# Minibinder design against a bdelloid SCP domain-containing protein

Target, an SCP domain-containing protein from Bdelloidea: MAYAFTAEQKKYQEDSLKHHNTLRARHCAAALQLDDILNKIAQDYANLLASKILFQHSNNGFGENLYMMSSSVPINNFAVTAAIQSWYDEIKDYDYNQPQFSMETGHFTQVVWKNSQKLGVGVGFSADKRRAYVVANYNPAGNSMGEYSQ

Starting binder: MSRLLESEDEGRYRLELRESRYGEDSPLGLFLVAYNEDGEEVAQMLVFSRSSFRYYARKFAKLVEEIEKQ

In silico complex, binder last:
């Protein structure tokens, strides 16, 4: 594969994969695998969000979870697993008796979406390191607007 | 623009859960915001569960304290 990632970027990708798969095992969902094409897509988009101080979905056709954090001082030692855990914690608000898309639970359902197989993760920082952005892309996409808990 | 949903003091920080848009024409999101004793915002992060506010407030206050020590 022609894609090159820094050691830090590879660590974010690997930590994110491990945490996803820990959570997915709780829901009997098969383990994801990293995909370097998705890693490149996610990393490029995370860099874009950080450079423009912008927070919106890419609409690239893959499943997508986004996260951001900011601080009045530079963020050192960022733990990417905090983003994955925050997405997953939507489970507390999920109504299994009325499965449907909700802006309040679409992040959790994507993390554990049984049909998703591939994961890509990027982490971008603003120039001053005071903002961190996480992009996770999934293939196949989870359908946050459609098929839940089936 | 943001709407205050919950607040809690944790150590020297005031933690607020606020509902706001990520940007213009974006969906609403939940933000956990930390303020220092002078009332200045020192950090914020997205959260995705309102019912987890107290748990996140404690964790975030500790994280913010660690960030400020460095």
């Amino acid at each position: 594969m022609a894609y090159a990632f820094t050691a830090e970027q590879k660590k974010y990708q690997e930590d994110s994969l491990k945490h996803h798969n820990t959570l997915r095992a709780r829901h009997c969902a098969a383990a994801l695998q990293l995909d370097d094409i998705l890693n490149k897509i996610a990393q490029d988009y995370a860099n874009l969000l950080a450079s423009k101080i912008l927070f919106q979905h890419s609409n690239n056709g893959f499943g997508e979870n986004l996260y951001m954090m900011s601080s009045s001082v530079p963020i050192n030692n960022f733990a990417v697993t905090a983003a994955i855990q925050s997405w997953y914690d939507e489970i507390k608000d999920y109504d299994y008796n009325q499965p449907q898309f909700s802006m309040e639970t679409g992040h959790f359902t994507q993390v554990v979406w049984k049909n998703s197989q591939k994961l890509g993760v990027g982490v971008g920082f603003s120039a001053d390191k005071r903002r961190a952005y996480v992009v996770a892309n999934y293939n196949p996409a989870g359908n946050s607007m459609g098929e839940y808990s089936q | 623009m943001s709407r205050l949903l919950e607040s809690e003091d944790e150590g020297r920080y005031r933690l607020e859960l606020r509902e706001s848009r990520y940007g213009e024409d974006s969906p609403l999101g939940l933000f956990l915001v930390a303020y220092n004793e002078d009332g200045e915002e020192v950090a914020q992060m997205l959260v995705f569960s309102r019912s987890s506010f107290r748990y996140y407030a404690r964790k975030f206050a500790k994280l913010v304290e660690e960030i400020e020590k460095q």

All structures and binding effects here are computational predictions, with no experimental measurements behind them.

## 1. L46W, F48Y, I67F

Binder strand residue Leu46 touches target Phe55, Tyr67 and Met68, and helix residue Ile67 touches target Val73. Loop residue Phe48 sits against target Tyr67, Ser86, Trp87, Glu90 and His107. With these substitutions, the binder is predicted to bind less tightly than the baseline, the starting sequence.

Trp46 loses target Tyr67, Phe67 moves to target Met69 and Ile75, and Tyr48 keeps only His107. That site may lack room for a hydroxyl.

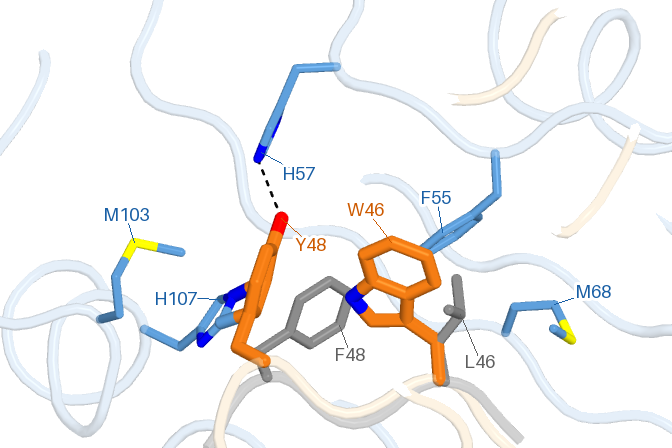
F48Y and L46W near target Phe55, Met68 and His107, with the old binder laid onto the new pose (old side chains gray, new orange, target blue). Dashes in these pictures mark polar contacts in a single prediction; the text goes by what most predictions agree on, which may be fewer bonds.

## 2. S26Y, L46G, I67L

Binder loop residue Ser26 grazes target Phe55, Leu46 pairs its backbone with target Met68, and Ile67 meets target Val73. With these substitutions in place, the binder is predicted to fall far below the baseline.

No reliable pose emerges. Glycine may loosen the pairing strand, or tyrosine may crowd the loop.

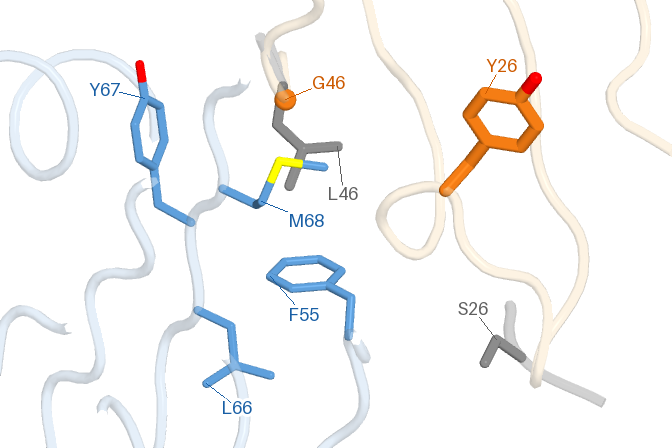
L46G and S26Y near target Phe55, Tyr67 and Met68.

## 3. F48Q, I67Q

Binder Phe48 lies in the target's Trp87 patch, and Ile67 against target Val73. Changing both to glutamine greatly weakens predicted binding.

The model cannot place the binder with confidence. Polar amides probably substitute poorly for these hydrophobic contacts.

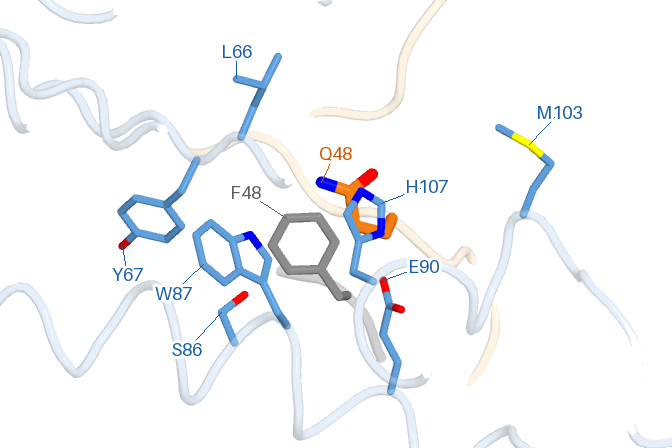
F48Q near target Tyr67, Trp87 and His107.

## 4. M45L, L46N, F60L

Binder Met45 rests on target Met69, which helix residue Phe60 brushes, while Leu46 covers target Phe55 and Met68. With these substitutions, the binder is expected to bind less tightly.

Leu45 and Asn46 keep their partners, but Leu60 makes no lasting contact. Burying a polar asparagine against hydrophobic residues may be costly.

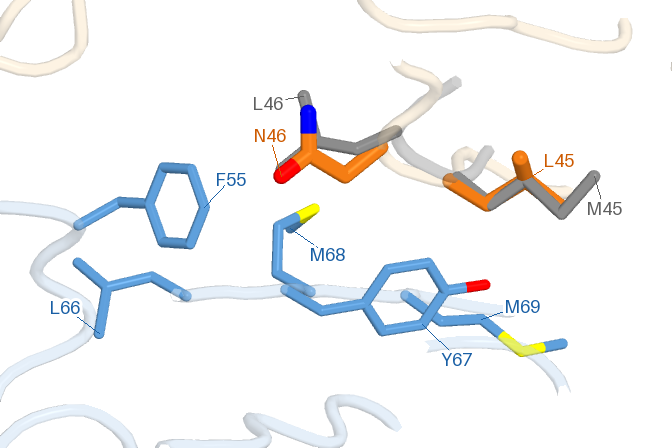
L46N and M45L near target Phe55, Met68 and Met69.

## 5. Y22W, P27F, S51W

In the binder's loops, Tyr22 touches target Phe55, Pro27 has no stable partner, and Ser51 hydrogen-bonds to target Asp93. With the substitutions in place, the binder badly underperforms the baseline in the prediction.

Its pose is uncertain. The larger rings may crowd the loops, and tryptophan cannot readily mimic serine's bond.

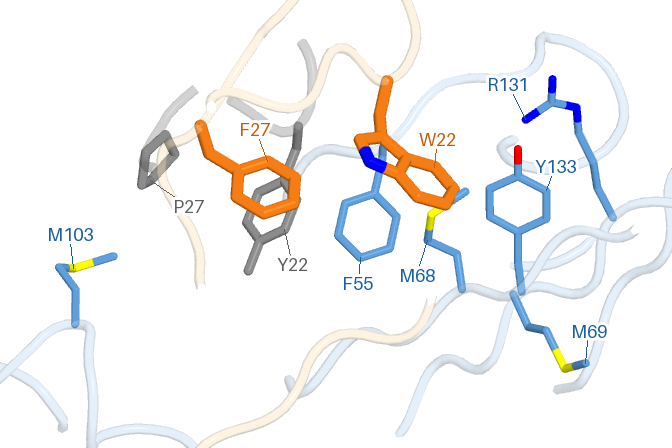
Y22W and P27F, laid onto the earlier pose, near target Phe55, Met68 and Tyr133.

## 6. L5F, Y56K

Binder strand residue Leu5 has no regular target contact, while helix residue Tyr56 lies against target Asp89 and hydrogen-bonds to it. These substitutions strengthen predicted binding, and this design becomes the baseline.

Neither new residue holds a contact, but binder Tyr22 gains target Ile53 and hydrogen bonds with Phe55 and Arg131. Lysine may suit the acidic surface nearby, although no salt bridge appears.

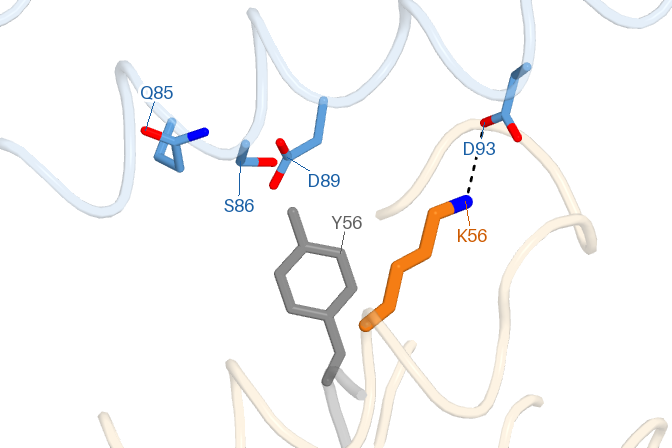
Y56K near target Asp89 and Asp93.

## 7. R3K, G23V, Y55R

Binder Arg3 has no target partner, and loop residue Gly23 skims target Ile53 and Arg131. Helix residue Tyr55 hydrogen-bonds to target Asp89 and touches Lys92. With these substitutions, the binder is predicted to bind far less tightly.

Arg55 forms a salt bridge with target Asp89 but approaches the like-charged Lys92, and binder Tyr22 loses target Leu54 and Phe55. Charge repulsion or a loop strained by valine could be responsible.

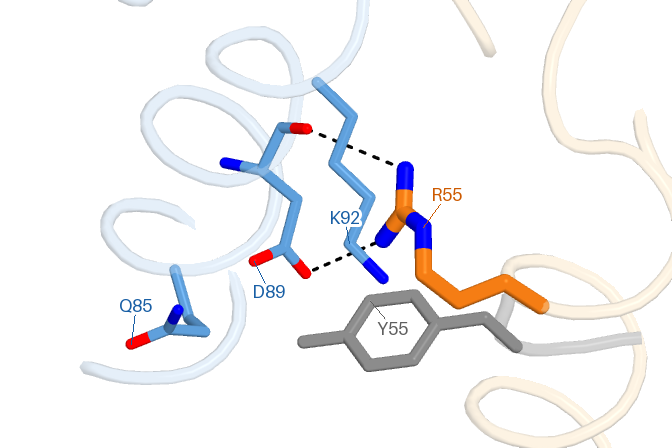
Y55R near target Asp89 and Lys92.

## 8. L46A, Y55T, E68K

Binder Leu46 touches target Phe55 and Met68, Tyr55 meets target Asp89 and Lys92, and helix residue Glu68 has no steady partner. With these substitutions in place, the binder is predicted to outperform the baseline and replaces it.

Ala46 keeps leucine's contacts, Thr55 lets go of the target, and Lys68 grazes target Val73. Binder Tyr22 trades its earlier hydrogen bonds for one to target Tyr133, and Ser26 bonds to the target's Phe55 backbone. A methyl may give a closer fit at position 46, though no substitution is tested alone.

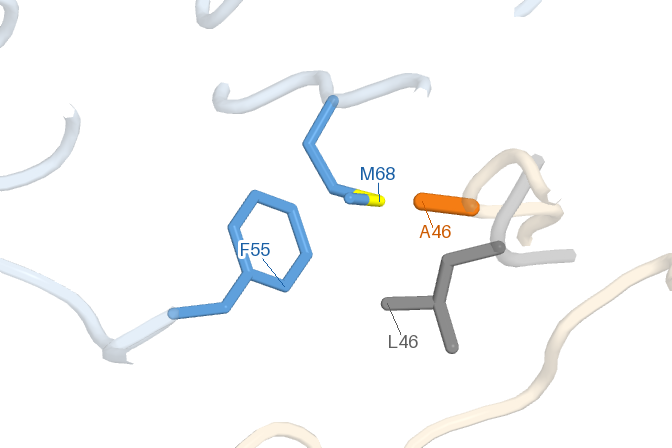
L46A beside target Phe55 and Met68.

## 9. F48E, S51K, K59T

Binder Phe48 occupies the target's Trp87 patch, Ser51 bonds to target Asp93, and helix residue Lys59 brushes target Asp89. These substitutions weaken predicted binding.

Glu48 retains only target His107, Lys51 shifts to target Glu104, and Thr59 bonds to Asp89. As with tyrosine and glutamine, a more polar residue at position 48 seems a poor match.

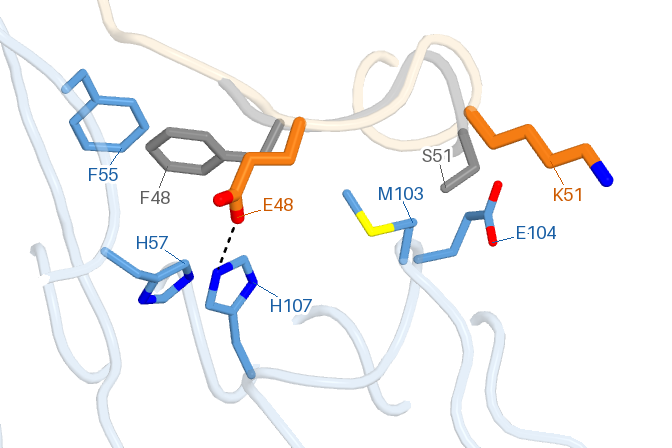
F48E and S51K near target Glu104 and His107, with the old binder laid onto the new pose.

## 10. M1R, K68Q

The binder's terminal Met1 has no target contact, and Lys68 only grazes target Val73. With these substitutions, the binder is predicted to bind about as tightly, so the baseline stays.

Arg1 remains free, and Gln68 hydrogen-bonds to target Ser72. A bond at this edge may gain little over bonding to water.

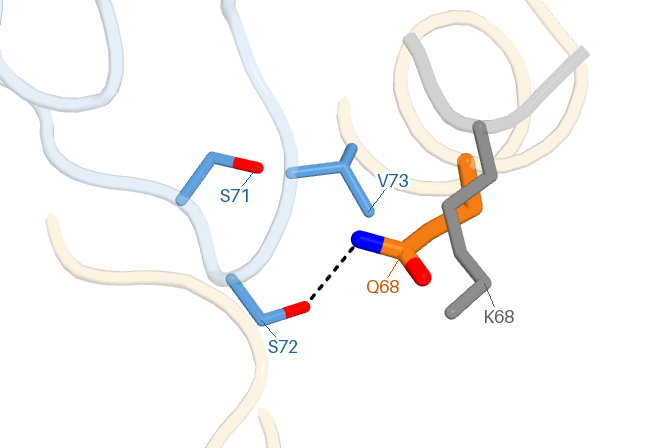
K68Q near target Ser72 and Val73.

## 11. F31P, E41R

Binder strand residue Phe31 leans on target Phe55 and Met68, while loop residue Glu41 skims target Ser70 and Ser72. With these substitutions in place, the binder is predicted to do far worse than the baseline.

Pro31 loses contact, Arg41 only brushes Ser72, and the pose shifts, pulling binder Tyr22 off target Ile53, Leu54 and Met68. Proline lacks both the aromatic ring and a backbone NH, so it probably disrupts packing and strand alike.

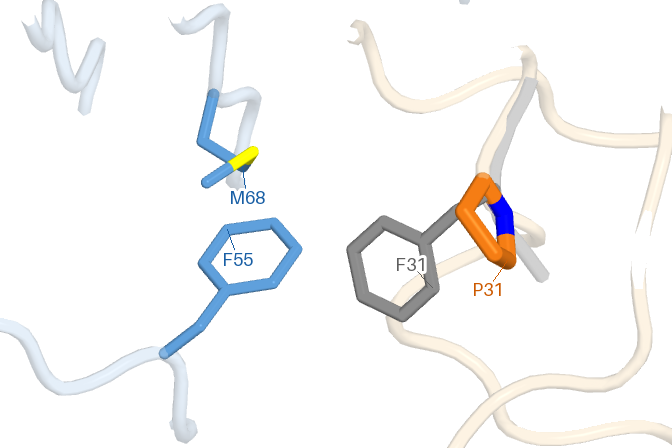
F31P near target Phe55 and Met68.

## 12. S52A, K59T

Binder loop residue Ser52 lightly touches target Lys92, as Lys59 does target Asp89. These substitutions weaken modelled binding.

Neither replacement holds a contact, while binder Thr55 and Lys56 settle against the target helix. The contacts do not clearly explain the decline.

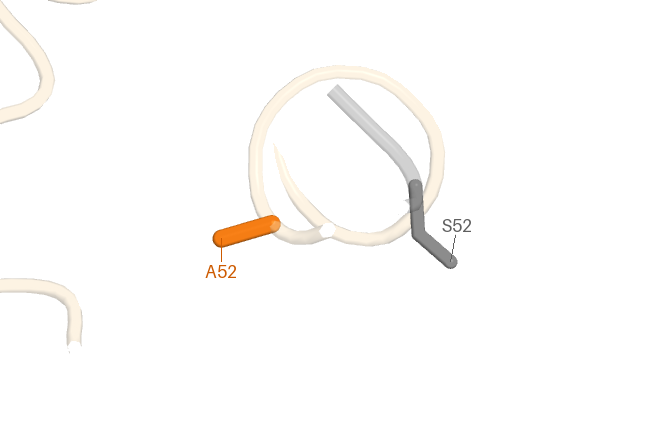
S52A, with the old binder laid onto the new pose and no target residue close enough to draw.

## 13. E41A, Q44K

Binder Glu41 skims target Ser70 and Ser72, and strand residue Gln44 pairs its backbone with Ser70. With these substitutions, the binder is expected to bind less tightly.

Lys44 preserves the pairing, and Ala41 still brushes Ser72. These small changes leave the loss unexplained.

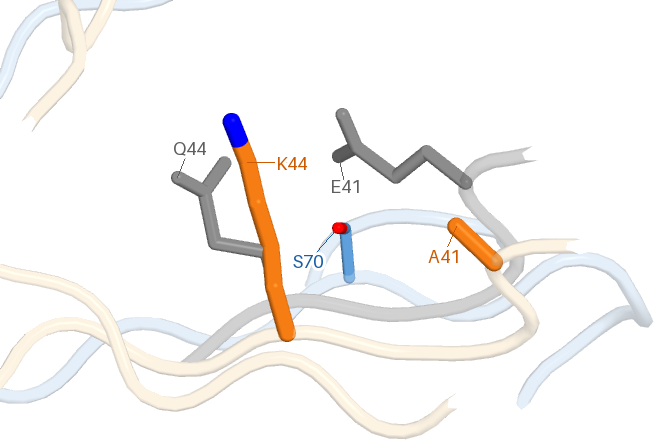
Q44K and E41A near target Ser70.

## 14. Y22V, S52V

Binder Tyr22 contacts target Ile53, Leu54, Phe55 and Met68 and hydrogen-bonds to Tyr133, while Ser52 grazes target Lys92. With these substitutions in place, predicted binding falls far short of the baseline.

Val52 rests on Lys92, but Val22 loses Leu54 and the hydrogen bond, and binder Phe31 leaves target Phe55. Valine is probably too short to replace tyrosine here.

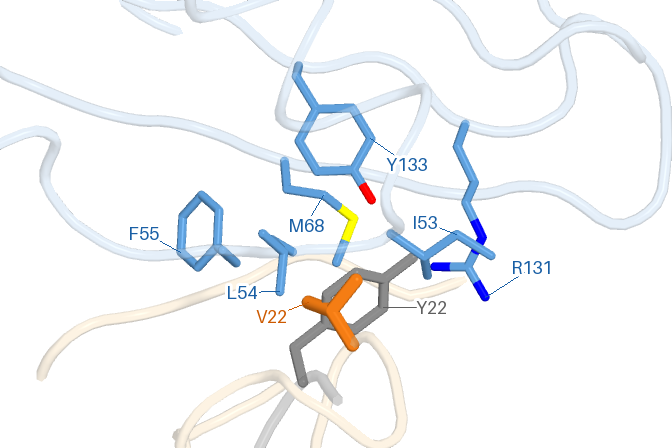
Y22V among target Ile53, Leu54, Phe55 and Tyr133.

## 15. S26F, Q44H

Binder Ser26 bonds to the backbone of target Phe55, and Gln44 pairs with target Ser70. These substitutions sharply weaken predicted binding.

His44 keeps the pairing. Phe26 swaps the hydrogen bond for contact with target Ile53, while binder Pro27 and Phe31 lose their target partners. Together with design 2, this suggests that a ring at position 26 displaces the loop.

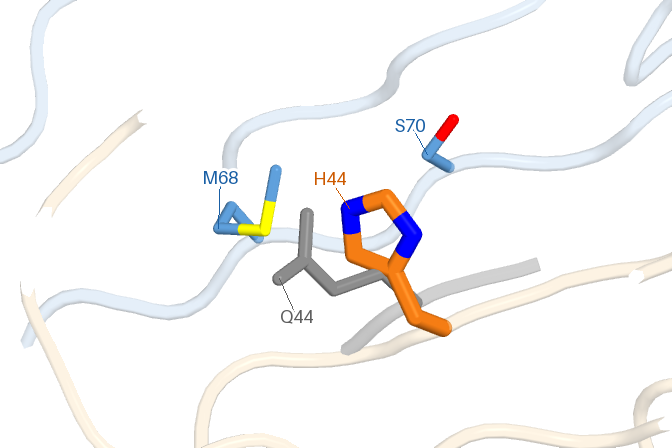
Q44H near target Met68 and Ser70.

## 16. E24P, S52A, R54E

Binder loop residue Glu24 and helix residue Arg54 have no steady target contacts, and Ser52 brushes target Lys92. With these substitutions, the binder is predicted to bind much less tightly.

Glu54 gains a salt bridge with Lys92, while Pro24 and Ala52 hold no contact. The contacts do not account for the drop; proline may distort its loop, or Ser52 may help start the helix.

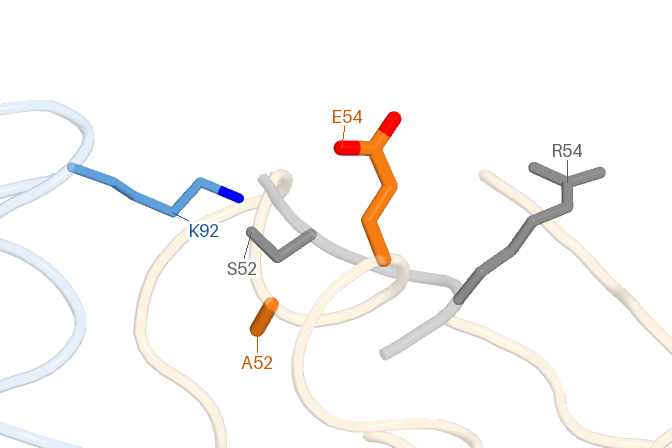
S52A and R54E near target Lys92, with the old binder laid onto the new pose.

## 17. Q44N, M45K

Binder Gln44 pairs with target Ser70, and Met45 lies against target Tyr67 and Met69. With these substitutions in place, the binder roughly matches the baseline in the prediction, and neither is kept.

Asn44 maintains the pairing, and Lys45 retains Met69 but loses Tyr67. Lysine's long aliphatic stem may partly stand in for methionine.

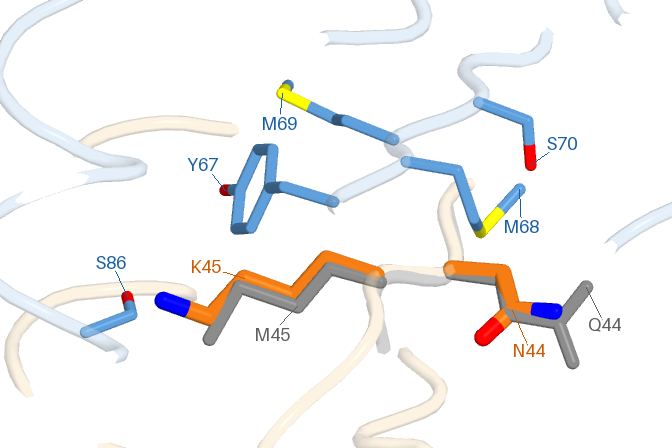
M45K and Q44N near target Tyr67, Met69 and Ser70.

## Final design and target preferences

Design 8 is the best overall, carrying L5F, L46A, Y55T, Y56K and E68K, and is predicted to bind far better than the start.

Final binder: MSRLFESEDEGRYRLELRESRYGEDSPLGLFLVAYNEDGEEVAQMAVFSRSSFRTKARKFAKLVEEIKKQ

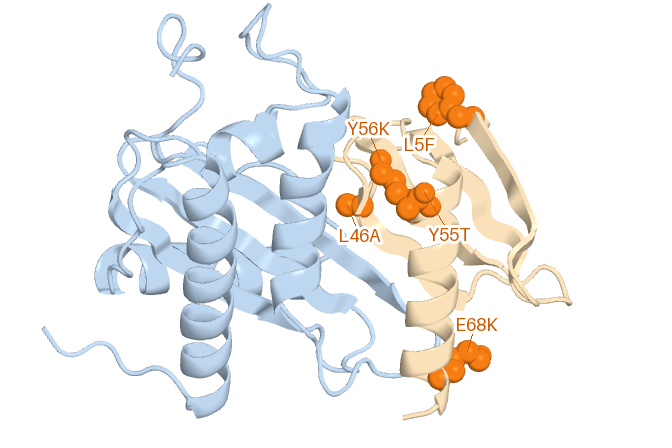
The final complex, with the target pale blue, the binder pale orange and substituted side chains as orange spheres.

The predictions favor a binder strand whose Val42, Gln44 and Ala46 pair with the backbone of target Ser72, Ser70 and Met68. Alanine suits position 46, where designs with tryptophan, asparagine or glycine fare worse. Binder Met45, Leu63 and Ile67 add hydrophobic packing around target Met69.

Aromatic side chains are favored on both flanks: binder Tyr22 and Phe31 against target Phe55 and Met68, and Phe48 in the Trp87 patch. Small serines supply hydrogen bonds, from binder Ser26 to the target's Phe55 backbone and from Ser49 and Ser51 to target Asp93. The tyrosines at binder positions 55 and 56 appear dispensable.

Because substitutions come in groups, individual effects remain inferences. The predictions disfavor polar replacements for binder Phe48, rings at 26, valine at 22, proline at 31 and replacing Ser52. New salt bridges to target Asp89 or Lys92 do not rescue the designs that form them.